The target was a bacterial polymerase nucleotidyl transferase domain-containing protein: MELSENQIPEFRSDGYLPEGLYVATEAEVSFRFGGTGRRRRLVLRVRRWIELAREVEAKRMLIDGSFITAKSEPDDVDAVVWLPLDFESQVATGSEGATELEQMLLTRRPEELFAAEDETDWQEWIKFFSRTREADGRRKGLVEVAL

The starting design was a 79-residue minibinder: MFSEEDKKALKEIEKIFEEFAEEIIKELEENPEFNKDDFYEKYSELQSKVLKILVGRKLYRIAVKFYKILFMKFYFKIK

Here is the predicted structure of the unmutated complex.
């Protein structure tokens, strides 16, 4: 499978991606941000989220956190999953993937997985996660996973 | 469509979120050592309280919205 047309750019000198939302395949994410050490554990987490997002037919998914920076030992990875309109119905009918995803959204610590329900939510999450903790308020890029 | 019991559960959840927000504000103002681990510990307690009130999955979307608002409010204020 060839890489997507929307390439992930090089990091800026400060270690962040340039501001933007860059579409990448699961393989491209693993190649660029995976590797050894802590990144292997984070990649497995991302891959599980991608599996669940695909199973429920999520509309879009983005990832954030130190995982998508130049940090040698990233501490975290966050994701936002844009849920399908019928997500609640999938849970109610006992879909295993939908049930597991719902559980992650409701019971895990907030630094990991979040939901968007519509376009407004999606754009709010992009704006929010594009911020950095840098004192000058500089912004950074995010990665969208091709589902 | 919310029943009277659903409306009561929503009021309880809203109160829990408000009390949590007030508690975090107080911690940020009074405790210079308040950090992400402290926040996550209290957040886990919040999630436990909310789950006890969730009568069924029809309240899911409301709870998720409150979590989003709360997280966006405090995320960058915590070290």
């Amino acid at each position: 499978m060839e890489l997507s047309e929307n390439q992930i750019p090089e990091f800026r000198s400060d270690g962040y991606l340039p501001e933007g939302l860059y579409v990448a395949t699961e393989a491209e994410v693993s190649f660029r941000f995976g590797g050894t050490g802590r990144r292997r554990r984070l990649v497995l987490r991302v891959r599980r989220w991608i599996e669940l997002a695909r199973e429920v037919e999520a509309k879009r998914m983005l990832i954030d956190g130190s995982f998508i920076t130049a940090k040698s030992e990233p501490d975290d990875v966050d994701a936002v999953v844009w849920l399908p309109l019928d997500f609640e119905s999938q849970v109610a009918t006992g879909s295993e993937g939908a049930t597991e995803l719902e559980q992650m959204l409701l019971t895990r610590r907030p630094e990991e997985l979040f939901a968007a329900e519509d376009e407004t939510d999606w754009q709010e999450w992009i704006k929010f996660f594009s911020r950095t903790r840098e004192a000058d308020g500089r912004r950074k890029g995010l990665v969208e996973v091709a589902l | 469509m919310f029943s009277e019991e659903d409306k009561k559960a929503l009021k309880e959840i809203e109160k829990i979120f408000e009390e949590f927000a007030e508690e975090i504000i107080k911690e940020l103002e009074e405790n210079p050592e308040f950090n992400k681990d402290d926040f996550y510990e209290k957040y886990s307690e919040l999630q436990s309280k909310v789950l006890k009130i969730l009568v069924g999955r029809k309240l899911y979307r409301i709870a998720v919205k409150f979590y989003k608002i709360l997280f966006m409010k405090f995320y960058f204020k915590i070290k």

The binder's second and third helices faced a site where the target's hydrophobic Leu106, Phe114, Trp125 and Phe128 lay among charged residues, including Glu88, Glu117, Asp121, Glu124 and Arg133. All structures and effects described here were predicted, not measured, and real binding may differ. Each variant was made from, and compared with, the best design so far, the incumbent.

## Variant 1

Q47I/L51D/K68Y replaced the binder's Gln47, hydrogen-bonded to the target backbone at Leu106 and Arg108; Leu51, against target Thr107; and Lys68, salt-bridged to target Asp121 and Glu124. Under these edits, predicted binding was far worse. No reliable binding pose emerged, so the lost polar bonds were only a possible cause.

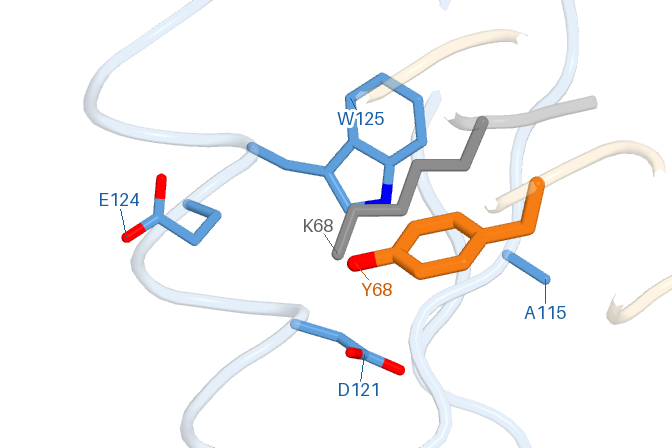
K68Y near target Asp121, Glu124 and Trp125, with the old side chain gray, the new one orange and target residues blue. Here and below, any dashes link polar atoms that lie close in one sampled model; the text follows the consensus of the predictions, so the two can differ.

## Variant 2

L51Y/Y60A/V64F changed Leu51 together with Tyr60, which covered target Leu83, Phe87, Glu88, Glu102 and Leu106, and Val64, which grazed Leu106 and Ala115. The predicted outcome was an improvement, and this variant became the incumbent.

Tyr51 hydrogen-bonded to target Gln103, while Phe64 reached Leu83, Phe87, Leu105, Leu106 and Ala115. Shrinking residue 60 probably made room for a ring one helical turn away to cover this hydrophobic patch.

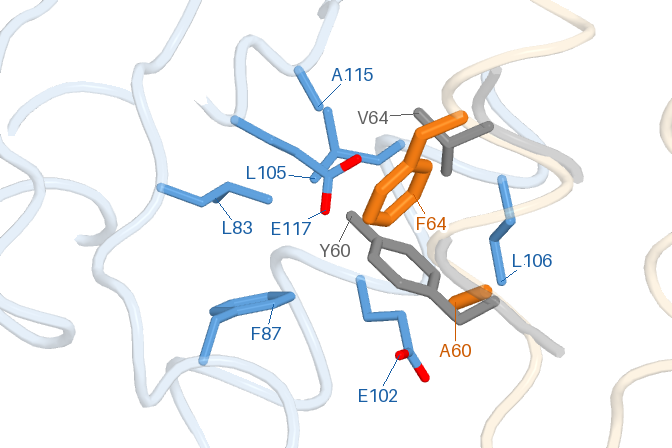
V64F and Y60A beside target Leu83, Phe87, Leu105 and Leu106.

## Variant 3

In Y43F/S48M/R61S, Tyr43 and Ser48 had no lasting target contact in the incumbent, whereas Arg61 lay against target Glu88 and formed a salt bridge with Glu117. Here the edits raised predicted binding, and all were kept.

Met48 packed against target Thr107, Ser61 hydrogen-bonded to Glu117, and the binder's Lys58 settled against Glu88. Phe43 stayed uninvolved. The added packing may have outweighed the lost salt bridge.

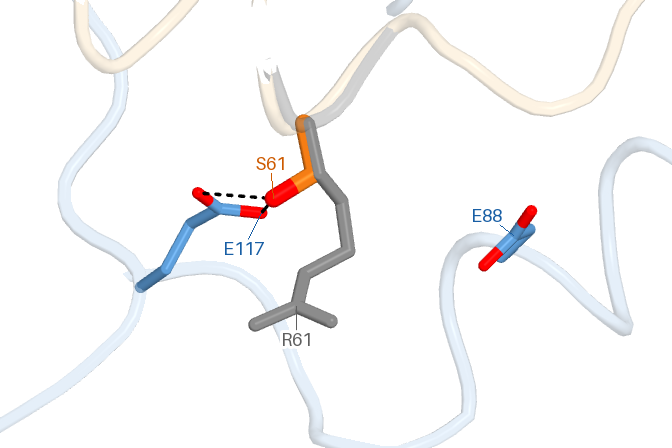
R61S beside target Glu88 and Glu117.

## Variant 4

Y40H/Y51K/K58R altered residues resting on the target's Glu111 (Tyr40), Leu106 and Thr107 (Tyr51), and Glu88 (Lys58). Predicted binding was essentially unaffected, and the incumbent stayed.

His40 and Lys51 hydrogen-bonded to target Glu112 and Gln103, respectively, and Arg58 paired with Glu88. These polar gains may have offset the packing on Leu106 lost by binder residues 51 and 54.

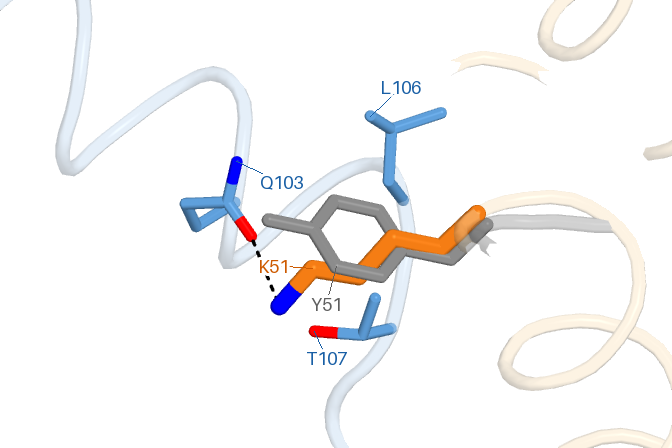
Y51K beside target Gln103, Leu106 and Thr107.

## Variant 5

The binder next received S44E/F64V/F71A. Ser44 had skimmed target Arg109, Phe64 had covered the Leu83 patch, and Phe71 had met Phe114, Trp125, Phe128 and Phe129. The expected result was a steep decline in binding.

Glu44 found no partner, Val64 retained only target Ala115, and Ala71 lost Phe128 and Phe129. Removing both rings probably left the hydrophobic surfaces poorly filled.

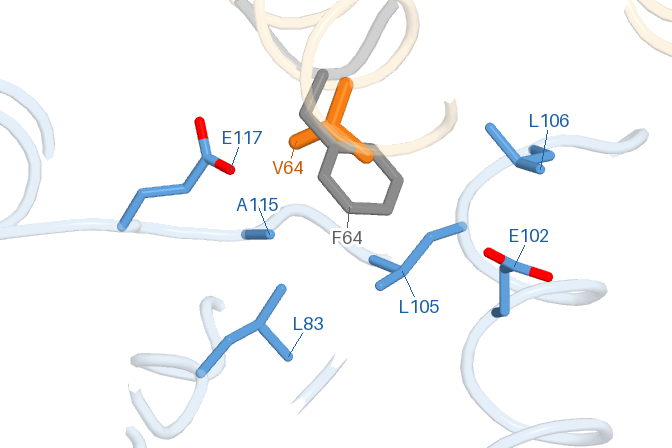
F64V beside target Leu83, Leu105, Leu106 and Ala115.

## Variant 6

Y40W/Q47E/F76L replaced Tyr40, on target Glu111; Gln47, on Thr107 and Pro110; and Phe76, on Phe128, Arg131 and Arg133. The edits lowered predicted binding.

Trp40 hydrogen-bonded to target Glu112, Glu47 formed a salt bridge with Arg108, and Leu76 kept its predecessor's partners. Although the binder's Lys58 left Glu88, the contacts did not clearly explain the decline.

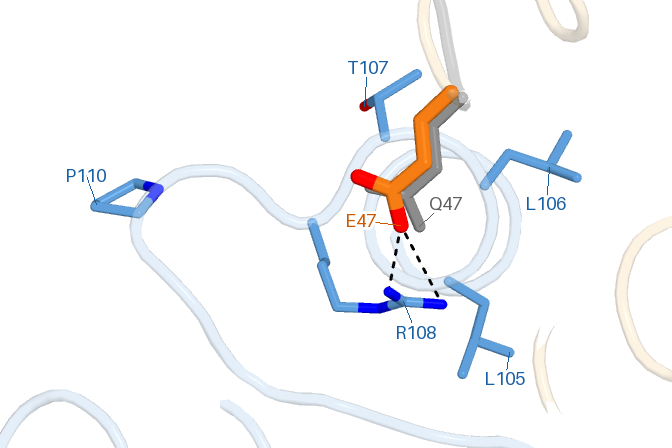
Q47E beside target Thr107, Arg108 and Pro110.

## Variant 7

K36S/A63M/F76Q changed Lys36, close to the like-charged target Arg133; Ala63, at the edge of Leu106; and Phe76, against Phe128, Arg131 and Arg133. Under these edits, modelled binding was worse.

Gln76 only brushed the target, Met63 added no packing, and the binder's Tyr67 lost its hydrogen bond to the target's Leu106 backbone. Any relief of repulsion from Ser36 was apparently insufficient.

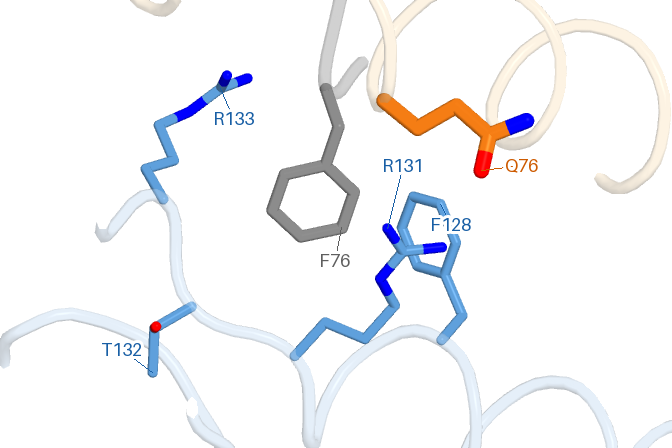
F76Q beside target Phe128, Arg131 and Arg133.

## Variant 8

Y40F/F64D/F71M altered Tyr40, on target Glu111, and the rings covering the target's Leu83 and Phe114 patches. The predicted outcome was a large decline.

Phe40 lost contact, and Met71 gave up target Trp125 and Phe129. Asp64 kept only Ala115 and put a negative charge near Glu117, probably adding repulsion to the loss of packing.

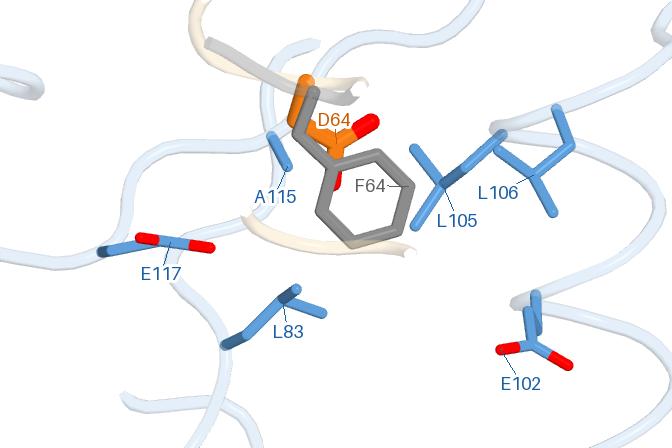
F64D beside target Leu83, Ala115 and Glu117.

## Variant 9

Y51W/F64R/M72F replaced Tyr51, on target Leu106 and Thr107; Phe64, on the Leu83 patch; and Met72, on Glu124, Trp125 and Phe128. Here the edits reduced predicted binding.

Trp51 and Phe72 kept the same partners. Arg64 formed salt bridges with target Glu88, Glu102 and Glu117 but left Leu83, Leu106 and Ala115, and the binder's Lys58 and Ala60 lost their contacts. The decline could not be assigned to arginine alone.

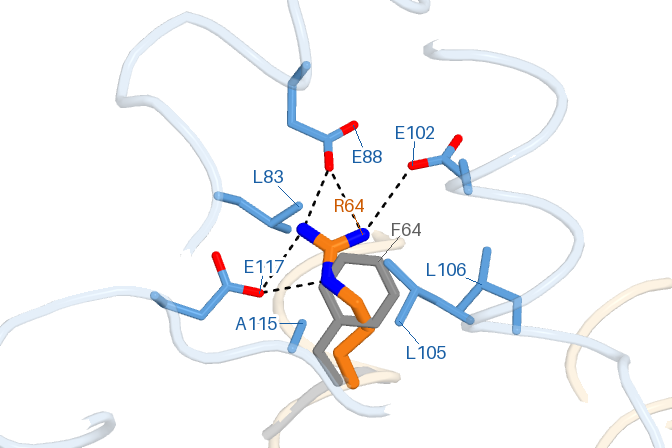
F64R among target Glu88, Glu102, Leu105 and Glu117.

## Variant 10

S44G/Y75E/F76P changed Ser44, just reaching target Arg109, and Tyr75 and Phe76, both against Phe128 and Arg133. Predicted binding was about the same, so the edits were not kept.

Glu75 preserved a backbone hydrogen bond to target Arg133 and added a salt bridge to it, while Pro76 still met Phe128 and Arg131. Charge pairing may have compensated for the missing rings.

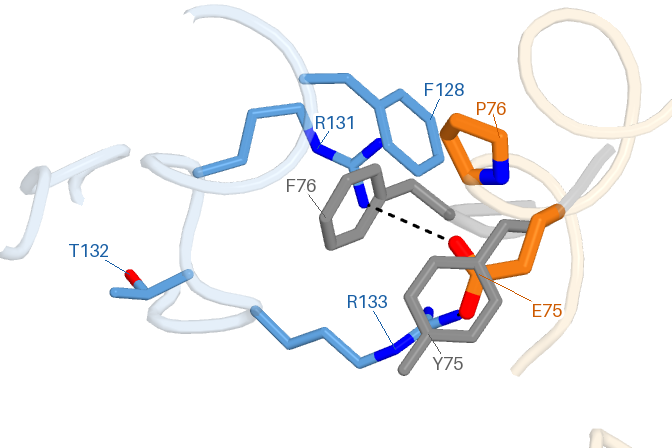
F76P and Y75E beside target Phe128, Arg131 and Arg133.

## Variant 11

K36W/F64Y/F71Y replaced Lys36, beside target Arg133, and added hydroxyl groups to the rings on the target's Leu83 and Phe114 patches. The computed outcome was no appreciable change, and the incumbent stayed.

Trp36 made only glancing contact. Tyr64 kept all the phenylalanine's partners and Tyr71 all but target Phe129, suggesting that either ring suited these positions.

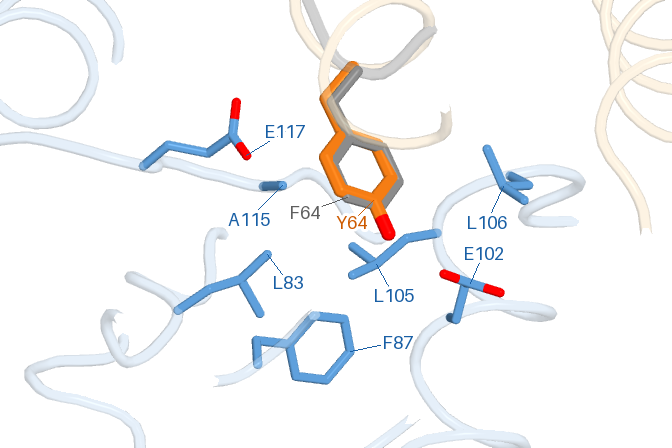
F64Y beside target Leu83, Leu105, Leu106 and Ala115.

## Variant 12

K58F/A63I/F64E altered Lys58, on target Glu88; Ala63, near Leu106; and Phe64, on the Leu83 patch. The edits sharply lowered predicted binding.

Ile63 gained packing on target Leu106, but Phe58 had no stable partner. Glu64 hydrogen-bonded to the Ala115 backbone while abandoning the leucines. Like aspartate, it probably fitted poorly in a hydrophobic patch rimmed by glutamates.

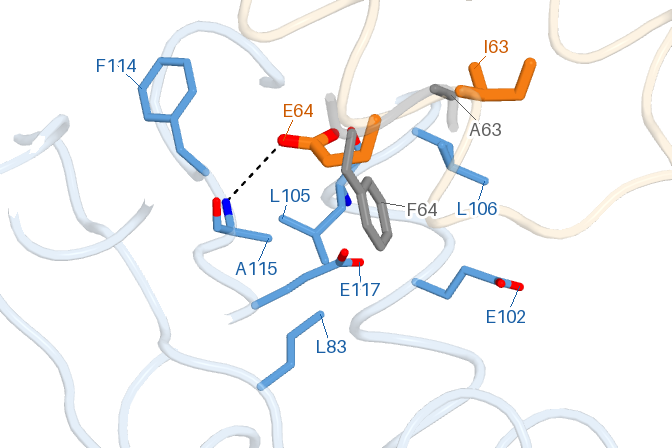
F64E and A63I beside target Leu105, Leu106, Ala115 and Glu117.

## Variant 13

S61A/Y75I/I78E replaced Ser61, hydrogen-bonded to target Glu117, and Tyr75 and Ile78, whose backbones bonded to Arg133. Under these edits, predicted binding was much worse.

All these bonds disappeared, although Ile75 still touched target Phe128. New salt bridges from the binder's Lys65 to target Asp118 and Asp121 apparently could not compensate. Backbone bonds can evidently be disturbed by side-chain edits.

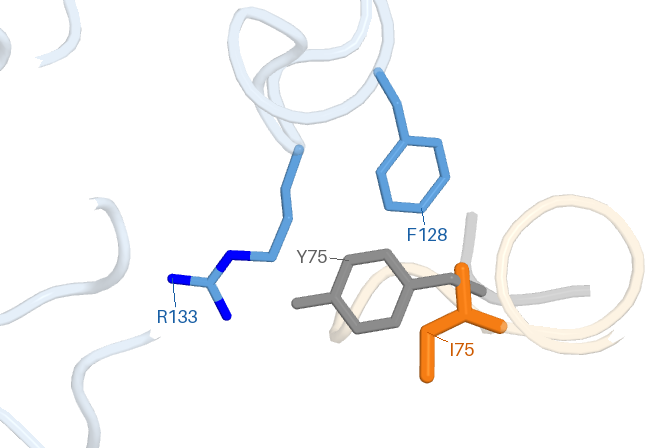
Y75I beside target Phe128 and Arg133.

## Variant 14

L54F/S61N/K68L changed Leu54, on target Leu106; Ser61, bonded to Glu117; and Lys68, paired with Asp121 and Glu124. The expected outcome was a large drop in binding.

Phe54 lost contact and Asn61 scarcely reached target Glu117. Leu68 packed against Asp121 and Trp125 but could not balance the acidic charges, a plausible cost even with the binder's Lys65 now pairing with Asp121.

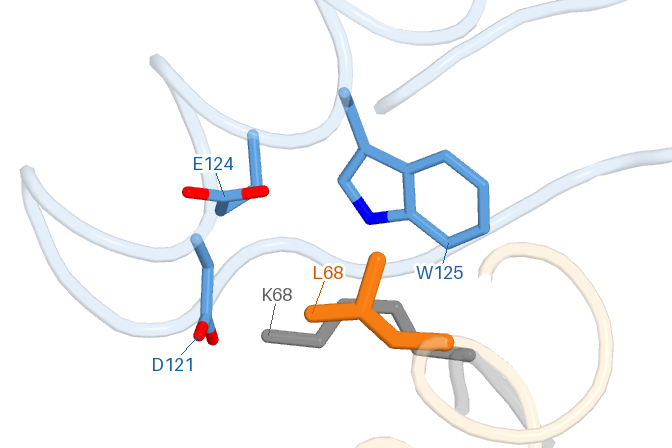
K68L beside target Asp121, Glu124 and Trp125.

## Variant 15

S44Y/Y67R/F76Q replaced Ser44, near target Arg109; Tyr67, which packed against Leu106 and bonded to its backbone; and Phe76, on Phe128, Arg131 and Arg133. Here the edits weakened predicted binding.

Tyr44 reached target Thr107, and Arg67 hydrogen-bonded to the backbone of Leu105, Arg109 and Leu113. However, Arg67 left Leu106 and Gln76 made only slight contact, so lost packing may have outweighed the new bonds.

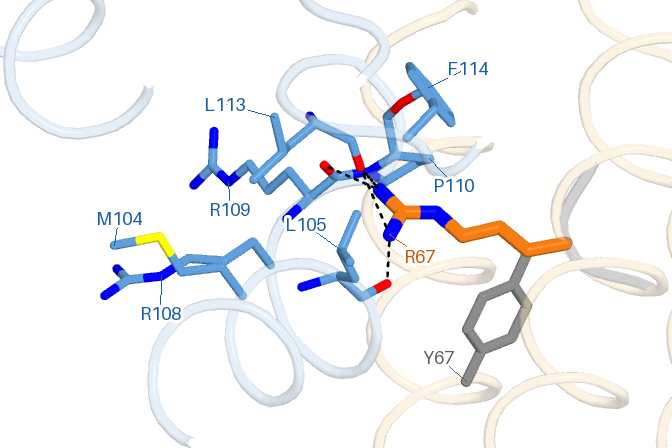
Y67R beside target Leu105, Arg109, Leu113 and Phe114.

## Variant 16

Y40K/L54I/F71Y altered Tyr40, on target Glu111; Leu54, on Leu106; and Phe71, in the aromatic cluster around Phe114. Under these edits, predicted binding was better, giving a new incumbent.

Lys40 formed a salt bridge with target Asp76, Ile54 stayed on Leu106, and Tyr71 packed against just Phe114 and Phe128. The salt bridge was a plausible source of the gain, though its effect was not isolated.

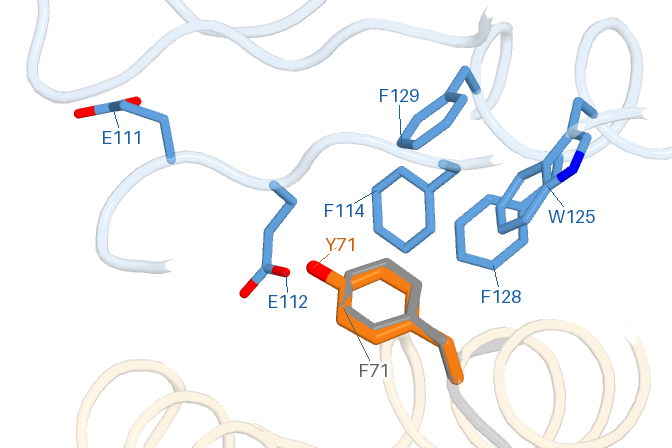
F71Y beside target Phe114, Trp125, Phe128 and Phe129.

## Variant 17

Q47F/Y71S/F76Q replaced Gln47, now on target Leu106 and Thr107; Tyr71, on Phe114 and Phe128; and Phe76, on Phe128, Arg131 and Arg133. The predicted outcome was a severe decline.

Phe47 kept the same partners and Gln76 retained some, but Ser71 hardly reached the target's aromatic cluster, probably leaving a gap. The binder's Lys36 also took over from Lys40 at target Asp76.

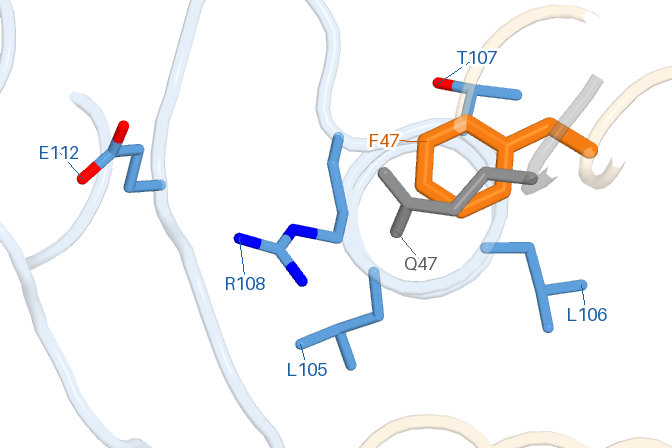
Q47F beside target Leu106 and Thr107.

## Variant 18

S44G/F64R/I78V changed Ser44, against target Arg109; Phe64, on the Leu83 patch; and Ile78, backbone-bonded to Arg133. Here the edits kept predicted binding roughly steady and were not carried forward.

Gly44 made little contact, and Val78 preserved the backbone bond. Arg64 again paired with target Glu88, Glu102 and Glu117. Its different fate from variant 9 suggested that salt bridges could replace the ring's packing, depending on the accompanying residues.

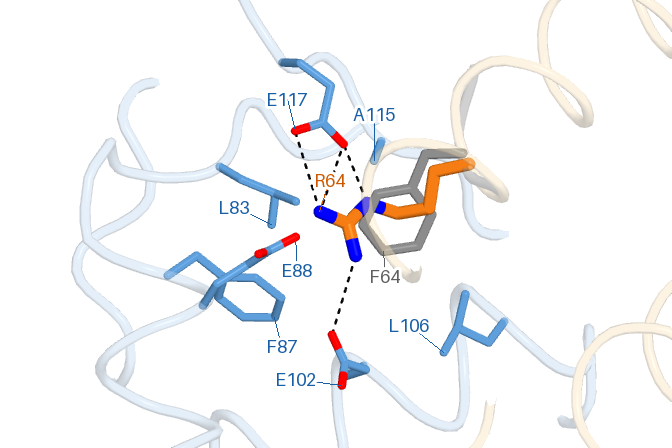
F64R among target Leu83, Glu88, Glu102 and Glu117.

## Variant 19

Y51S/Y67A/K68R replaced Tyr51, on target Gln103, Leu106 and Thr107; Tyr67, bonded to the Leu106 backbone; and Lys68, paired with Asp121 and Glu124. Under these edits, predicted binding was far worse.

The complex could not be modelled with confidence. Since arginine preserved the charge, stripping both rings from target Leu106 was a reasonable but unproven explanation.

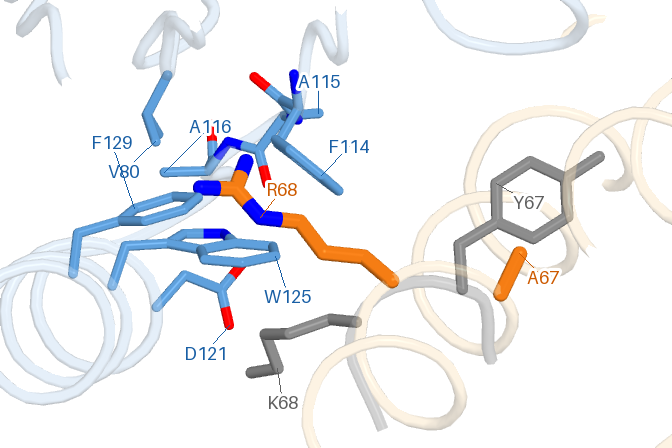
K68R and Y67A near target Phe114, Asp121 and Trp125, with the variant overlaid on the incumbent's pose.

## The resulting design

The best design was variant 16, which combined L51Y/Y60A/V64F, Y43F/S48M/R61S and Y40K/L54I/F71Y. It had a confidently modelled interface and was predicted to bind far better than the start.

Its sequence was: MFSEEDKKALKEIEKIFEEFAEEIIKELEENPEFNKDDFKEKFSELQMKVYKIIVGRKLASIAFKFYKILYMKFYFKIK

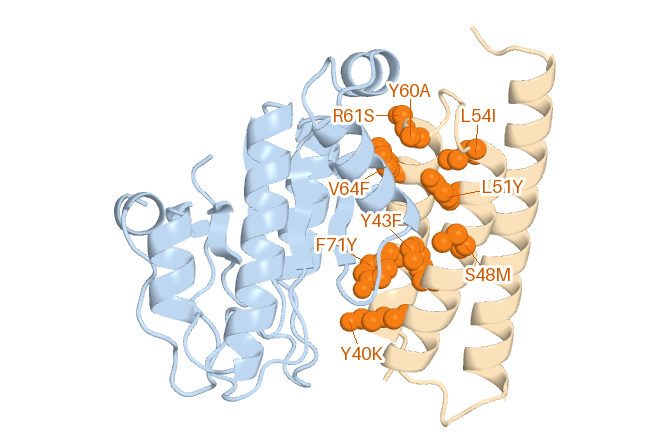
The final complex, with the target pale blue, the binder pale orange and side chains differing from the start as orange spheres.

## What the predictions favored

The predictions favored phenylalanine or tyrosine at binder positions 64 and 71, covering the target's Leu83–Leu105–Leu106 and Phe114–Phe128 patches, with a small residue at 60. Variants that shrank either ring to a small side chain, or put an acid at 64, fared much worse. Arginine at 64 was at best tolerated. Around target Leu106 and Thr107, the favored arrangement was Gln47, Met48, Tyr51, Ile54 and Tyr67.

Polar partners completed the interface: the binder's Lys40 for target Asp76, Ser61 for Glu117, and Lys68 for Asp121 and Glu124. Every variant replacing Ser61 or Lys68 fell sharply, although always with other edits present. Near the binder's C-terminus, the predictions favored nonpolar contact with target Phe128 from positions 72 and 76, and intact backbone bonds from 75 and 78 to Arg133. Glutamine at 76 appeared only in poorer variants. Overall, new polar bonds that came at the expense of hydrophobic packing seldom improved predicted binding.